# Mutating a minibinder against a Sulfitobacter Hpt domain-containing protein

The target is an Hpt domain-containing protein from unclassified Sulfitobacter.

Target sequence: MIDWEQISVLKEAVGPSAFEEIIVVFFLEVEEAKSKLRDSRATKTIRDTLHFVKGSALSLGFIEFSEHCLRAEKELALGESMQPVIEDLFTIYEKSKLQFLTSCGSKSRAIAQTAPKFHHS

Starting binder: NFKRPPSRLFLLIYAHLKKEEKENPEKGEIVKKAIEILEEHIKEQYGDEADDFLELAEEFYKEKFN

Co-folded model of the target and the binder:
């Protein structure tokens, strides 16, 4: 679930150019976080990463993704196995990203298609 | 003493909103609403540390646009 009122208010307030910059930064931050969560076994690194990306998601209005980040933080604190938690978190992010890009048009879609995971060799 | 600083995105959003507040007063109500939403989320997530993060965001705005 995305808070579309929050996103609409932000876009109107900052204008389309600044809003595009904000969206690019958000997606770059989340891709960096996904890499850290996939690669790290350090509890502190995982917790710090979840905390930062939770704040980013909330600041933009990715409410469901933010709630799953919070749940993941709690599960980490309880000593739960993080692999299924992180996989679920990535699924929620990709769902939210698709919902956002479908609503925002071609510019945001082009940015998403340049995600670093896509690598032809 | 920031043990869990806010995200870079929070700082960027805040800075753009403050710039618009200063430069486009005709947008005053929508910009004010956007800042209130952002501050409410920061206060909810960071509790007692929220004022420190808002101060950091004000400093970032000044460095970015002043």
């Amino acid at each position: 679930m995305i808070d579309w009122e929050q996103i609409s208010v932000l876009k109107e307030a900052v204008g389309p150019s600044a809003f595009e910059e904000i969206i690019v930064v958000f997606f770059l931050e989340v891709e960096e976080a996904k890499s850290k969560l996939r690669d790290s076994r350090a509890t502190k690194t995982i917790r710090d990463t979840l905390h930062f990306v939770k704040g980013s998601a909330l600041s933009l209005g990715f409410i469901e993704f933010s709630e799953h980040c919070l749940r993941a933080e709690k599960e980490l604190a309880l000593g739960e196995s993080m692999q299924p938690v992180i996989e679920d978190l990535f699924t929620i992010y990709e769902k939210s990203k698709l919902q956002f890009l479908t609503s925002c048009g071609s510019k945001s879609r082009a940015i998403a298609q340049t995600a670093p995971k896509f690598h032809h060799s | 003493n920031f043990k869990r600083p806010p995200s870079r995105l929070f700082l960027l959003i805040y800075a753009h909103l403050k710039k618009e507040e200063k430069e486009n007063p005709e947008k005053g109500e929508i910009v004010k609403k956007a800042i209130e939403i952002l501050e409410e989320h920061i206060k909810e997530q960071y509790g007692d540390e929220a004022d420190d993060f808002l101060e950091l965001a004000e400093e970032f705005y000044k460095e970015k646009f002043n």

All structures and effects on binding here are computed, not measured.

## L12M + I13Y + H16F

In the binder's first helix, Leu12 touches target Glu21, Ile22 and Val25, Ile13 touches target Leu10, Ile22 and Ser59, and His16 hydrogen-bonds to target Glu21. Can L12M + I13Y + H16F be regarded as beneficial?

No, it is predicted to be inconsequential. Met12 and Tyr13 lose target Ile22, Tyr13 gains Leu60, and Phe16 packs against Glu21. Gains and losses may cancel, and the start remains the working design.

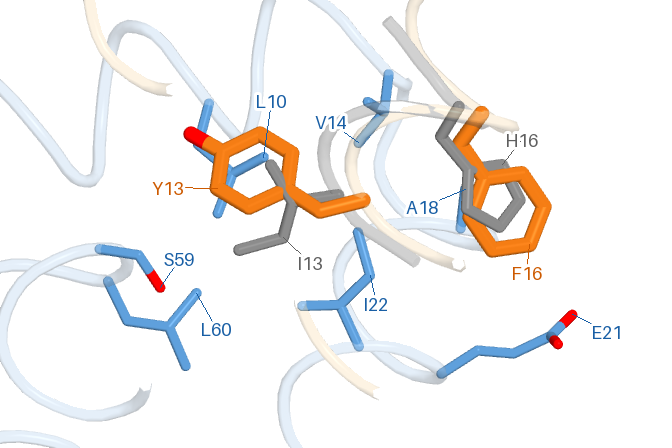
H16F and I13Y near target Leu10, Val14, Ile22 and Leu60, with old side chains gray, new ones orange and target residues blue. These views use one predicted model apiece and draw its polar contacts as dashes; only those that persist from model to model count as bonds in the text.

## R4E + L9V + I37V

Binder loop residue Arg4 meets target His51, first-helix Leu9 meets Ile22, Val25, Phe26 and Ser56, and second-helix Ile37 meets Gln6. Can I order R4E + L9V + I37V without worrying about losing binding?

Yes, predicted binding holds steady. Glu4 nears the like-charged target Asp48 and Val9 loses Ile22, but Val37 keeps Gln6. Enough packing apparently survives.

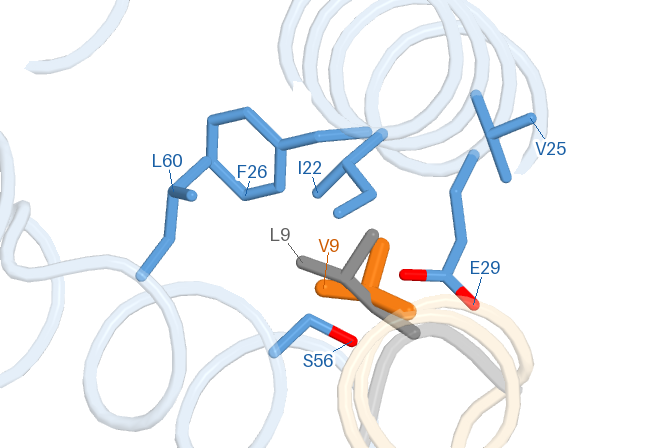
L9V near target Ile22, Val25, Phe26 and Ser56.

## H16F

Besides bonding to target Glu21, the binder's His16 covers Val14, Ala18 and Ile22. Will the target be bound less tightly after H16F alone?

No, about equally tightly in the prediction. Phe16 touches all four residues, suggesting that ring packing can stand in for the hydrogen bond.

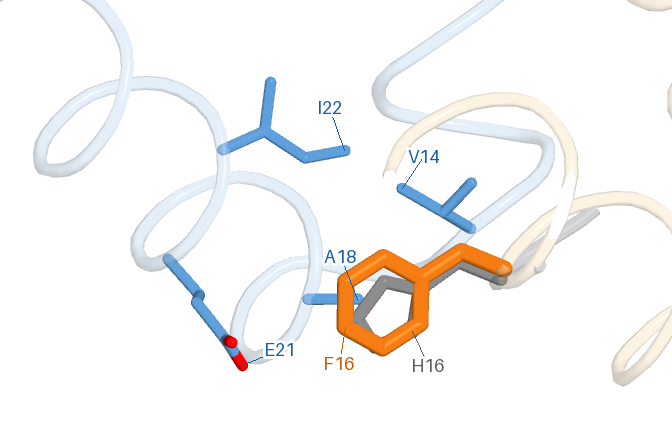
H16F beside target Val14, Ala18, Glu21 and Ile22.

## L9Q + L17R + K64R

Binder Leu9 and Leu17 cover greasy target surface, at Ile22 and Phe26 and at Leu10 and Val14 respectively, while third-helix Lys64 grazes Glu21. Would L9Q + L17R + K64R be a step backward?

Yes, predicted binding worsens sharply, and the binder cannot be placed reliably. Burying polar groups where leucines sat is a plausible cause, though no mutation is isolated.

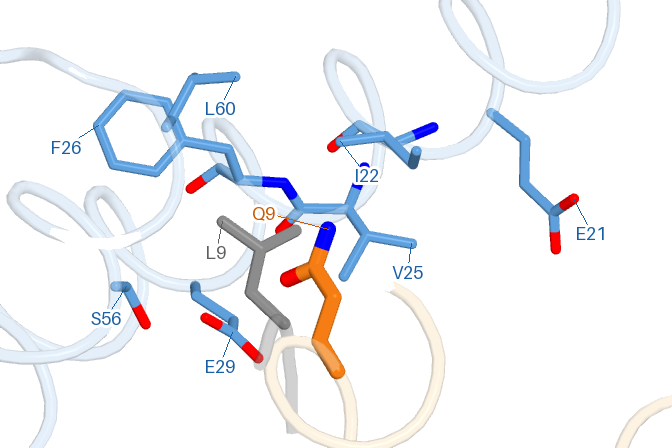
L9Q laid onto the earlier design's pose, near target Ile22, Val25 and Phe26.

## S7R + E20K + Q45L

Binder loop residue Ser7 hydrogen-bonds to target Ser56, Glu20 brushes Ala13 and Val14, and second-helix Gln45 bonds to Lys54. What is the predicted effect of S7R + E20K + Q45L?

Neutral. Arg7 bonds to the backbone of target Phe52, Lys20 rests on Val14, and Leu45 meets His51 and Gly55. These may offset the lost bonds, including binder Arg8's salt bridge to target Glu29.

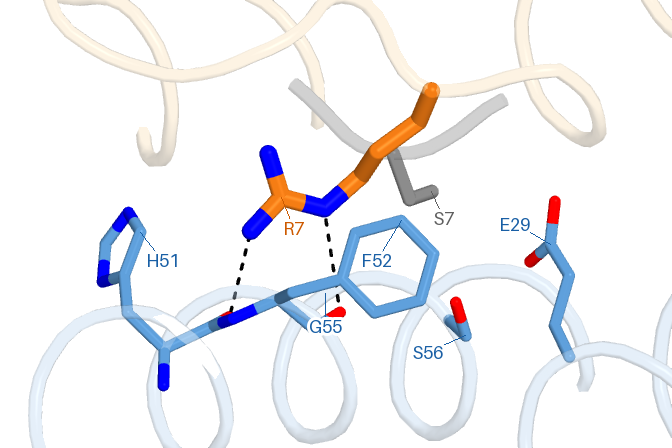
S7R near target Phe52 and Ser56.

## P5K + L12F + K27V

Binder Pro5 skims target Phe52, Leu12 lies over Glu21, Ile22 and Val25, and second-helix Lys27 bonds to Glu12's backbone. Should I expect P5K + L12F + K27V to leave binding intact, or change it?

Expect a large change for the worse. Lys5 and Val27 make no lasting contact, Phe12 loses target Val25, and binder His16 loses target Val14 and its Glu21 bond. The bulkier ring may unsettle its neighbor, but any of the three could contribute.

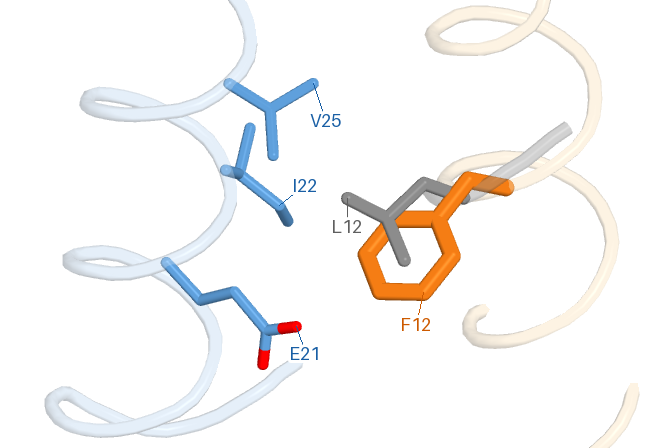
L12F beside target Glu21, Ile22 and Val25.

## P5G + L17M + I37V

Binder Pro5 lightly touches target Phe52, Leu17 sits on Leu10 and Val14, and Ile37 on Gln6. Can P5G + L17M + I37V be regarded as beneficial?

No, it is predicted to be detrimental. Met17 only grazes its partners, while Gly5 and Val37 make no stable contact. I37V was tolerated earlier, so looser packing at 17 or a floppier loop may matter more.

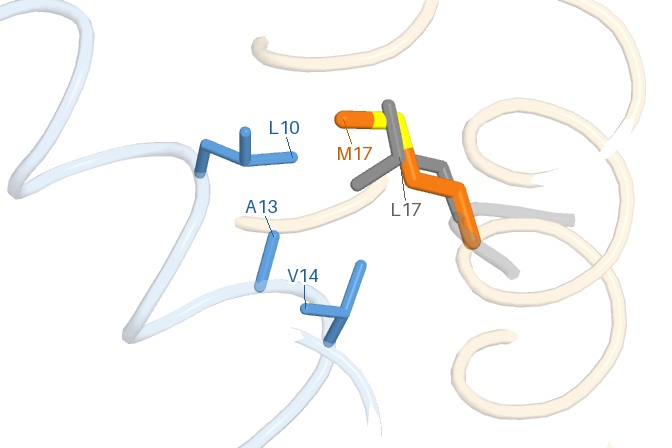
L17M near target Leu10, Ala13 and Val14.

## R4K

The binder's Arg4 leans on target His51. Can I order R4K without worrying about losing binding?

Yes, binding is expected to hold steady. Lys4 keeps both the charge and the contact, which probably explains the tie. The start is still the working design.

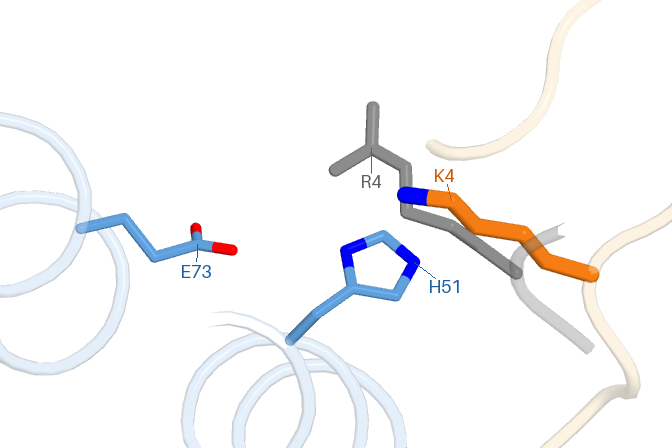
R4K with target His51 and Glu73.

## Q45F

The binder's Gln45 bonds to target Lys54 and touches Leu58. Will the target be bound less tightly after Q45F?

No, more tightly in the prediction, and this becomes the working design. Phe45 spreads across target His51, Lys54, Gly55 and Leu58, while binder Phe10 gains target Gly55 and Ser59. Glycine's lack of a side chain likely leaves room for a flat ring.

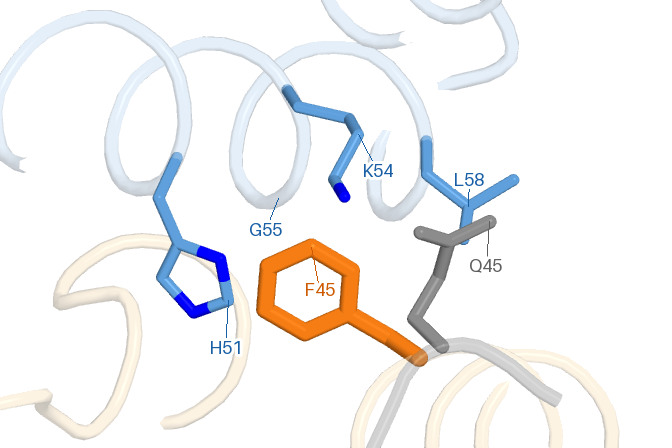
Q45F against target His51, Lys54, Gly55 and Leu58.

## V31S + F45Q

In the binder's second helix, Val31 touches target Ala13 and Phe45 covers the patch around Gly55. Would V31S + F45Q be a step backward?

Yes, a large one in predicted binding. Ser31 scarcely reaches target Ala13, Gln45 keeps only Leu58, and binder Phe10 loses its new contacts. Giving up nonpolar packing in two places probably adds up.

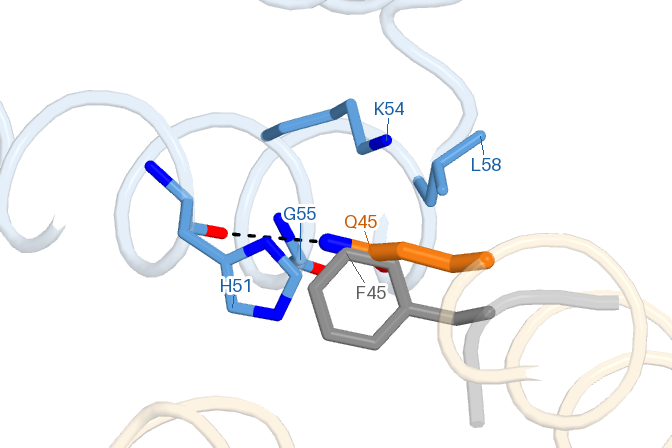
F45Q near target His51, Lys54, Gly55 and Leu58.

## R8Y + I13K + H16V

Binder Arg8 pairs with target Glu29, Ile13 touches Leu10, Ile22 and Ser59, and His16 spans Val14 to Ile22. What is the predicted effect of R8Y + I13K + H16V?

Negative. Tyr8 trades the salt bridge for target Val25, and Val16 reaches only Val14. Lys13 hydrogen-bonds to target Ser59 but brings charge into greasy surroundings, another possible cost.

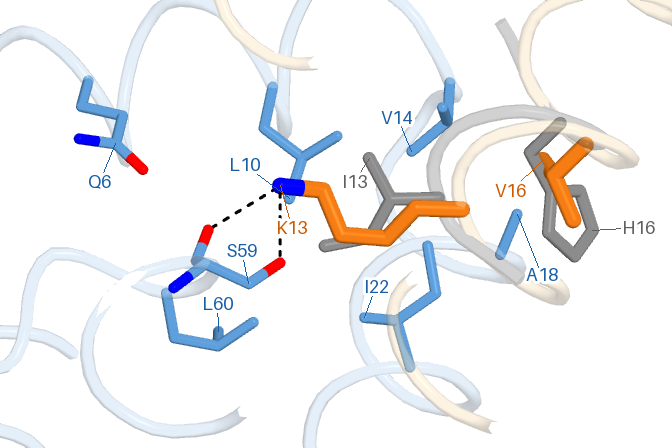
I13K and H16V near target Leu10, Val14, Ile22 and Ser59.

## I30T + H41Y

On the binder's second helix, Ile30 covers target Val9, Glu12 and Ala13, while His41 bonds to Gln6 and touches Leu58. Should I expect I30T + H41Y to leave binding intact, or change it?

Expect a change for the worse. Tyr41 keeps both partners but loses the bond, and both Thr30 and binder Ile37 lose target Val9. Either loss could be responsible.

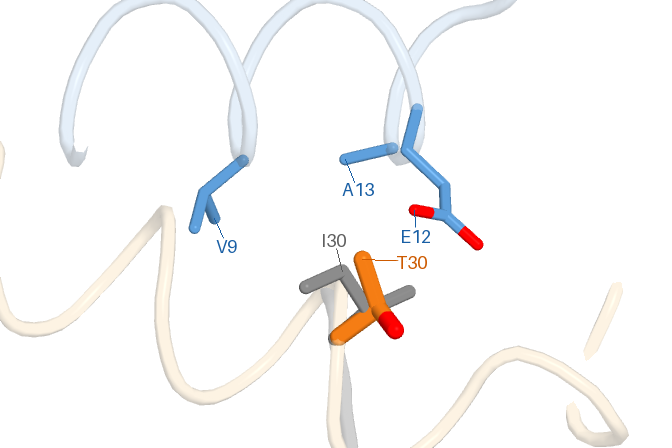
I30T beside target Val9, Glu12 and Ala13.

## L9V + I30L + E44A

Binder Leu9 reaches target Ile22, Ile30 reaches Val9, and Glu44 grazes Leu58. Can L9V + I30L + E44A be regarded as beneficial?

No, it is predicted to be detrimental. Binder positions 9 and 30 lose those partners, and Ala44 has no lasting contact. Since L9V was tolerated earlier, uncovering target Val9 again is a reasonable suspect.

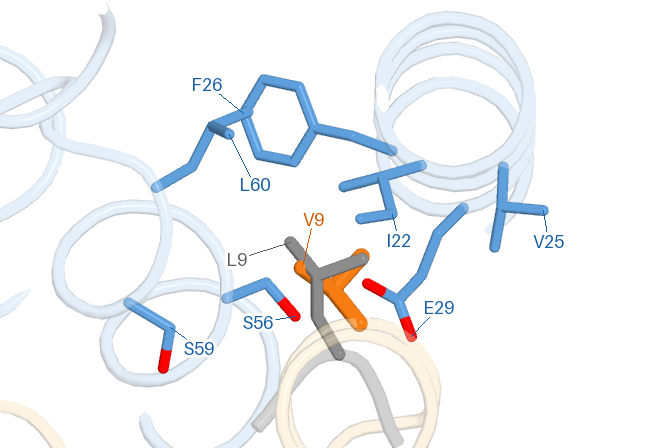
L9V near target Ile22, Val25, Phe26 and Ser56.

## L9I + H16V

Binder Leu9 and His16 both touch target Ile22, with His16 also bonding to Glu21. Can I order L9I + H16V without worrying about losing binding?

No, predicted binding drops. Ile9 gains target Glu29 and Leu60 but loses Ile22, and Val16 again touches only Val14. Binder Lys64 also loses a salt bridge to target Glu21. Valine seems too short where histidine or phenylalanine fits.

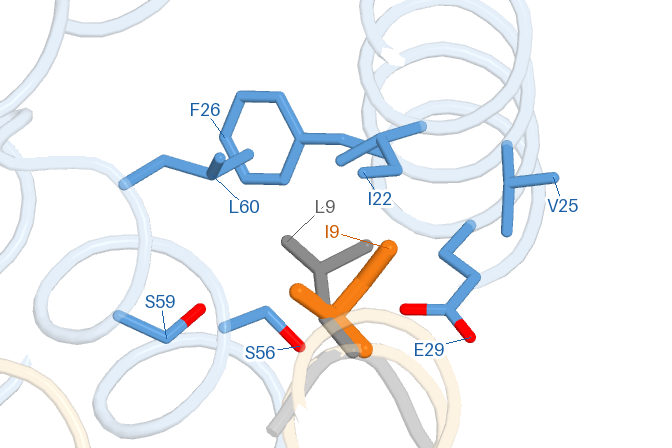
L9I near target Ile22, Phe26, Glu29 and Leu60.

## L12A

The binder's Leu12 rests on target Ile22 and Val25. Will the target be bound less tightly after L12A?

Yes, less tightly in the prediction. Ala12 makes no lasting contact, so this lone mutation suggests that the patch needs a longer side chain.

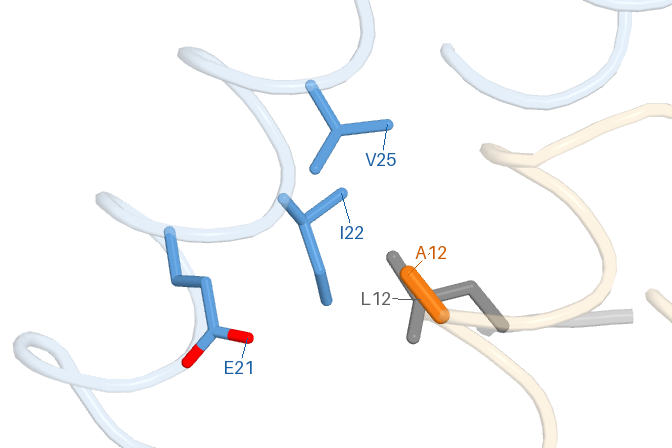
L12A facing target Glu21, Ile22 and Val25.

## R4Q + I13M + F45Q

Binder Arg4 touches target His51 near the like-charged Arg47, Ile13 meets Leu10, Ile22 and Ser59, and Phe45 lies over Gly55. Would R4Q + I13M + F45Q be a step backward?

No, it is a predicted step forward and replaces the Q45F version as the working design. Gln4 removes the charge clash, Met13 keeps target Leu10 and Ile22, Gln45 touches His51, and binder Arg8 gains a salt bridge to target Glu32. Since Q45F helped alone, the other two mutations may outweigh its reversal, though their shares are unknown.

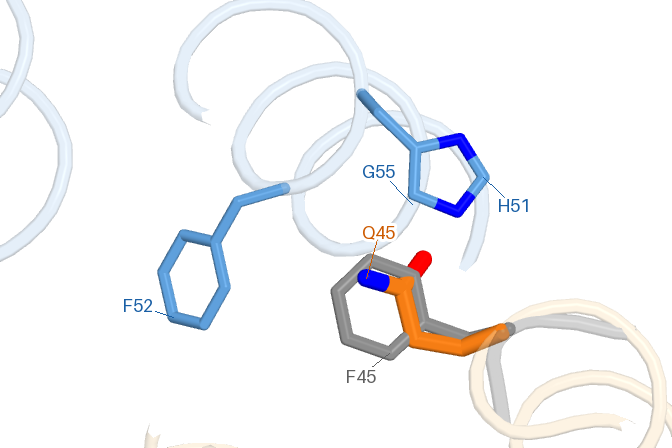
F45Q near target His51, Phe52 and Gly55, with the old binder laid onto the new pose.

## P6I + I37M

Binder loop residue Pro6 has no lasting contact, and Ile37 now only brushes target Gln6 and Val9. What is the predicted effect of P6I + I37M?

Positive, and both are kept. Met37 settles against target Gln6, Ile6 grazes Glu29 and Phe52, and binder Pro5 now packs against target Phe52. Methionine's reach, a reseated loop or both may be responsible.

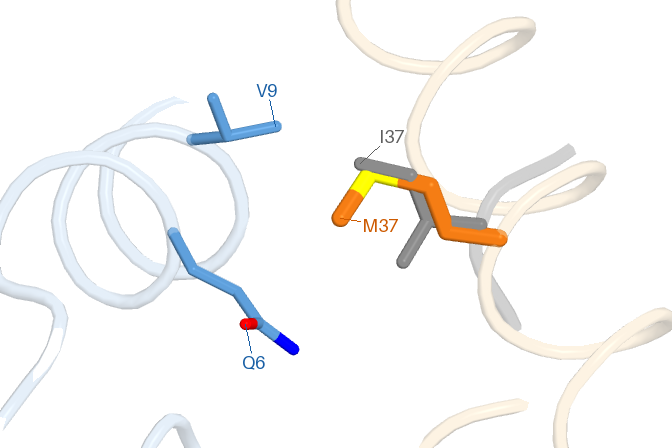
I37M beside target Gln6 and Val9.

## What does this target want from a binder?

The best design overall carries R4Q + P6I + I13M + I37M. It is predicted to bind far better than the start, with a confidently modelled interface.

Final binder: NFKQPISRLFLLMYAHLKKEEKENPEKGEIVKKAIEMLEEHIKEQYGDEADDFLELAEEFYKEKFN

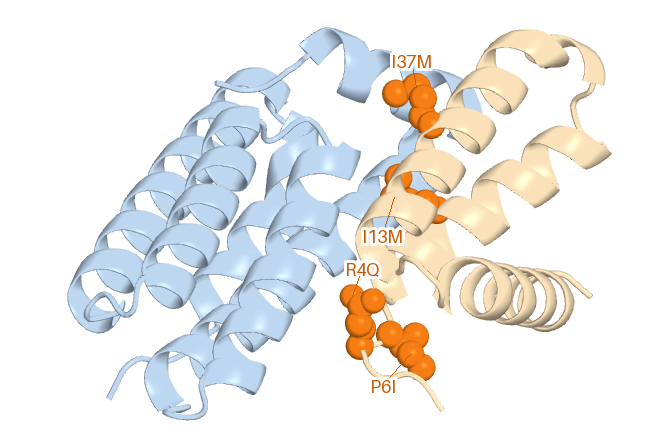
The final complex, with the target pale blue, the binder pale orange and side chains that differ from the start as orange spheres.

The predictions favor a nonpolar first-helix face, with binder Leu9, Leu12, Met13 and Leu17 covering target Leu10, Val14, Ile22, Val25 and Phe26. Binder position 16 suits a ring, either histidine or phenylalanine. At the rim, binder Arg8 pairs with target Glu29 and Glu32, and a neutral position 4 avoids repulsion from target Arg47 or Asp48.

On the second helix, they favor binder Ile30 and Val31 over target Val9 and Ala13, Met37 at target Gln6, and His41 at target Leu58. Phenylalanine at binder position 45 helps on its own, but the best design manages with glutamine.

They disfavor shrinking binder position 12 to alanine. Less certainly, because these changes came in combinations, they disfavor valine at 16, phenylalanine at 12, and polar or charged side chains at 9, 13, 17, 30 and 31.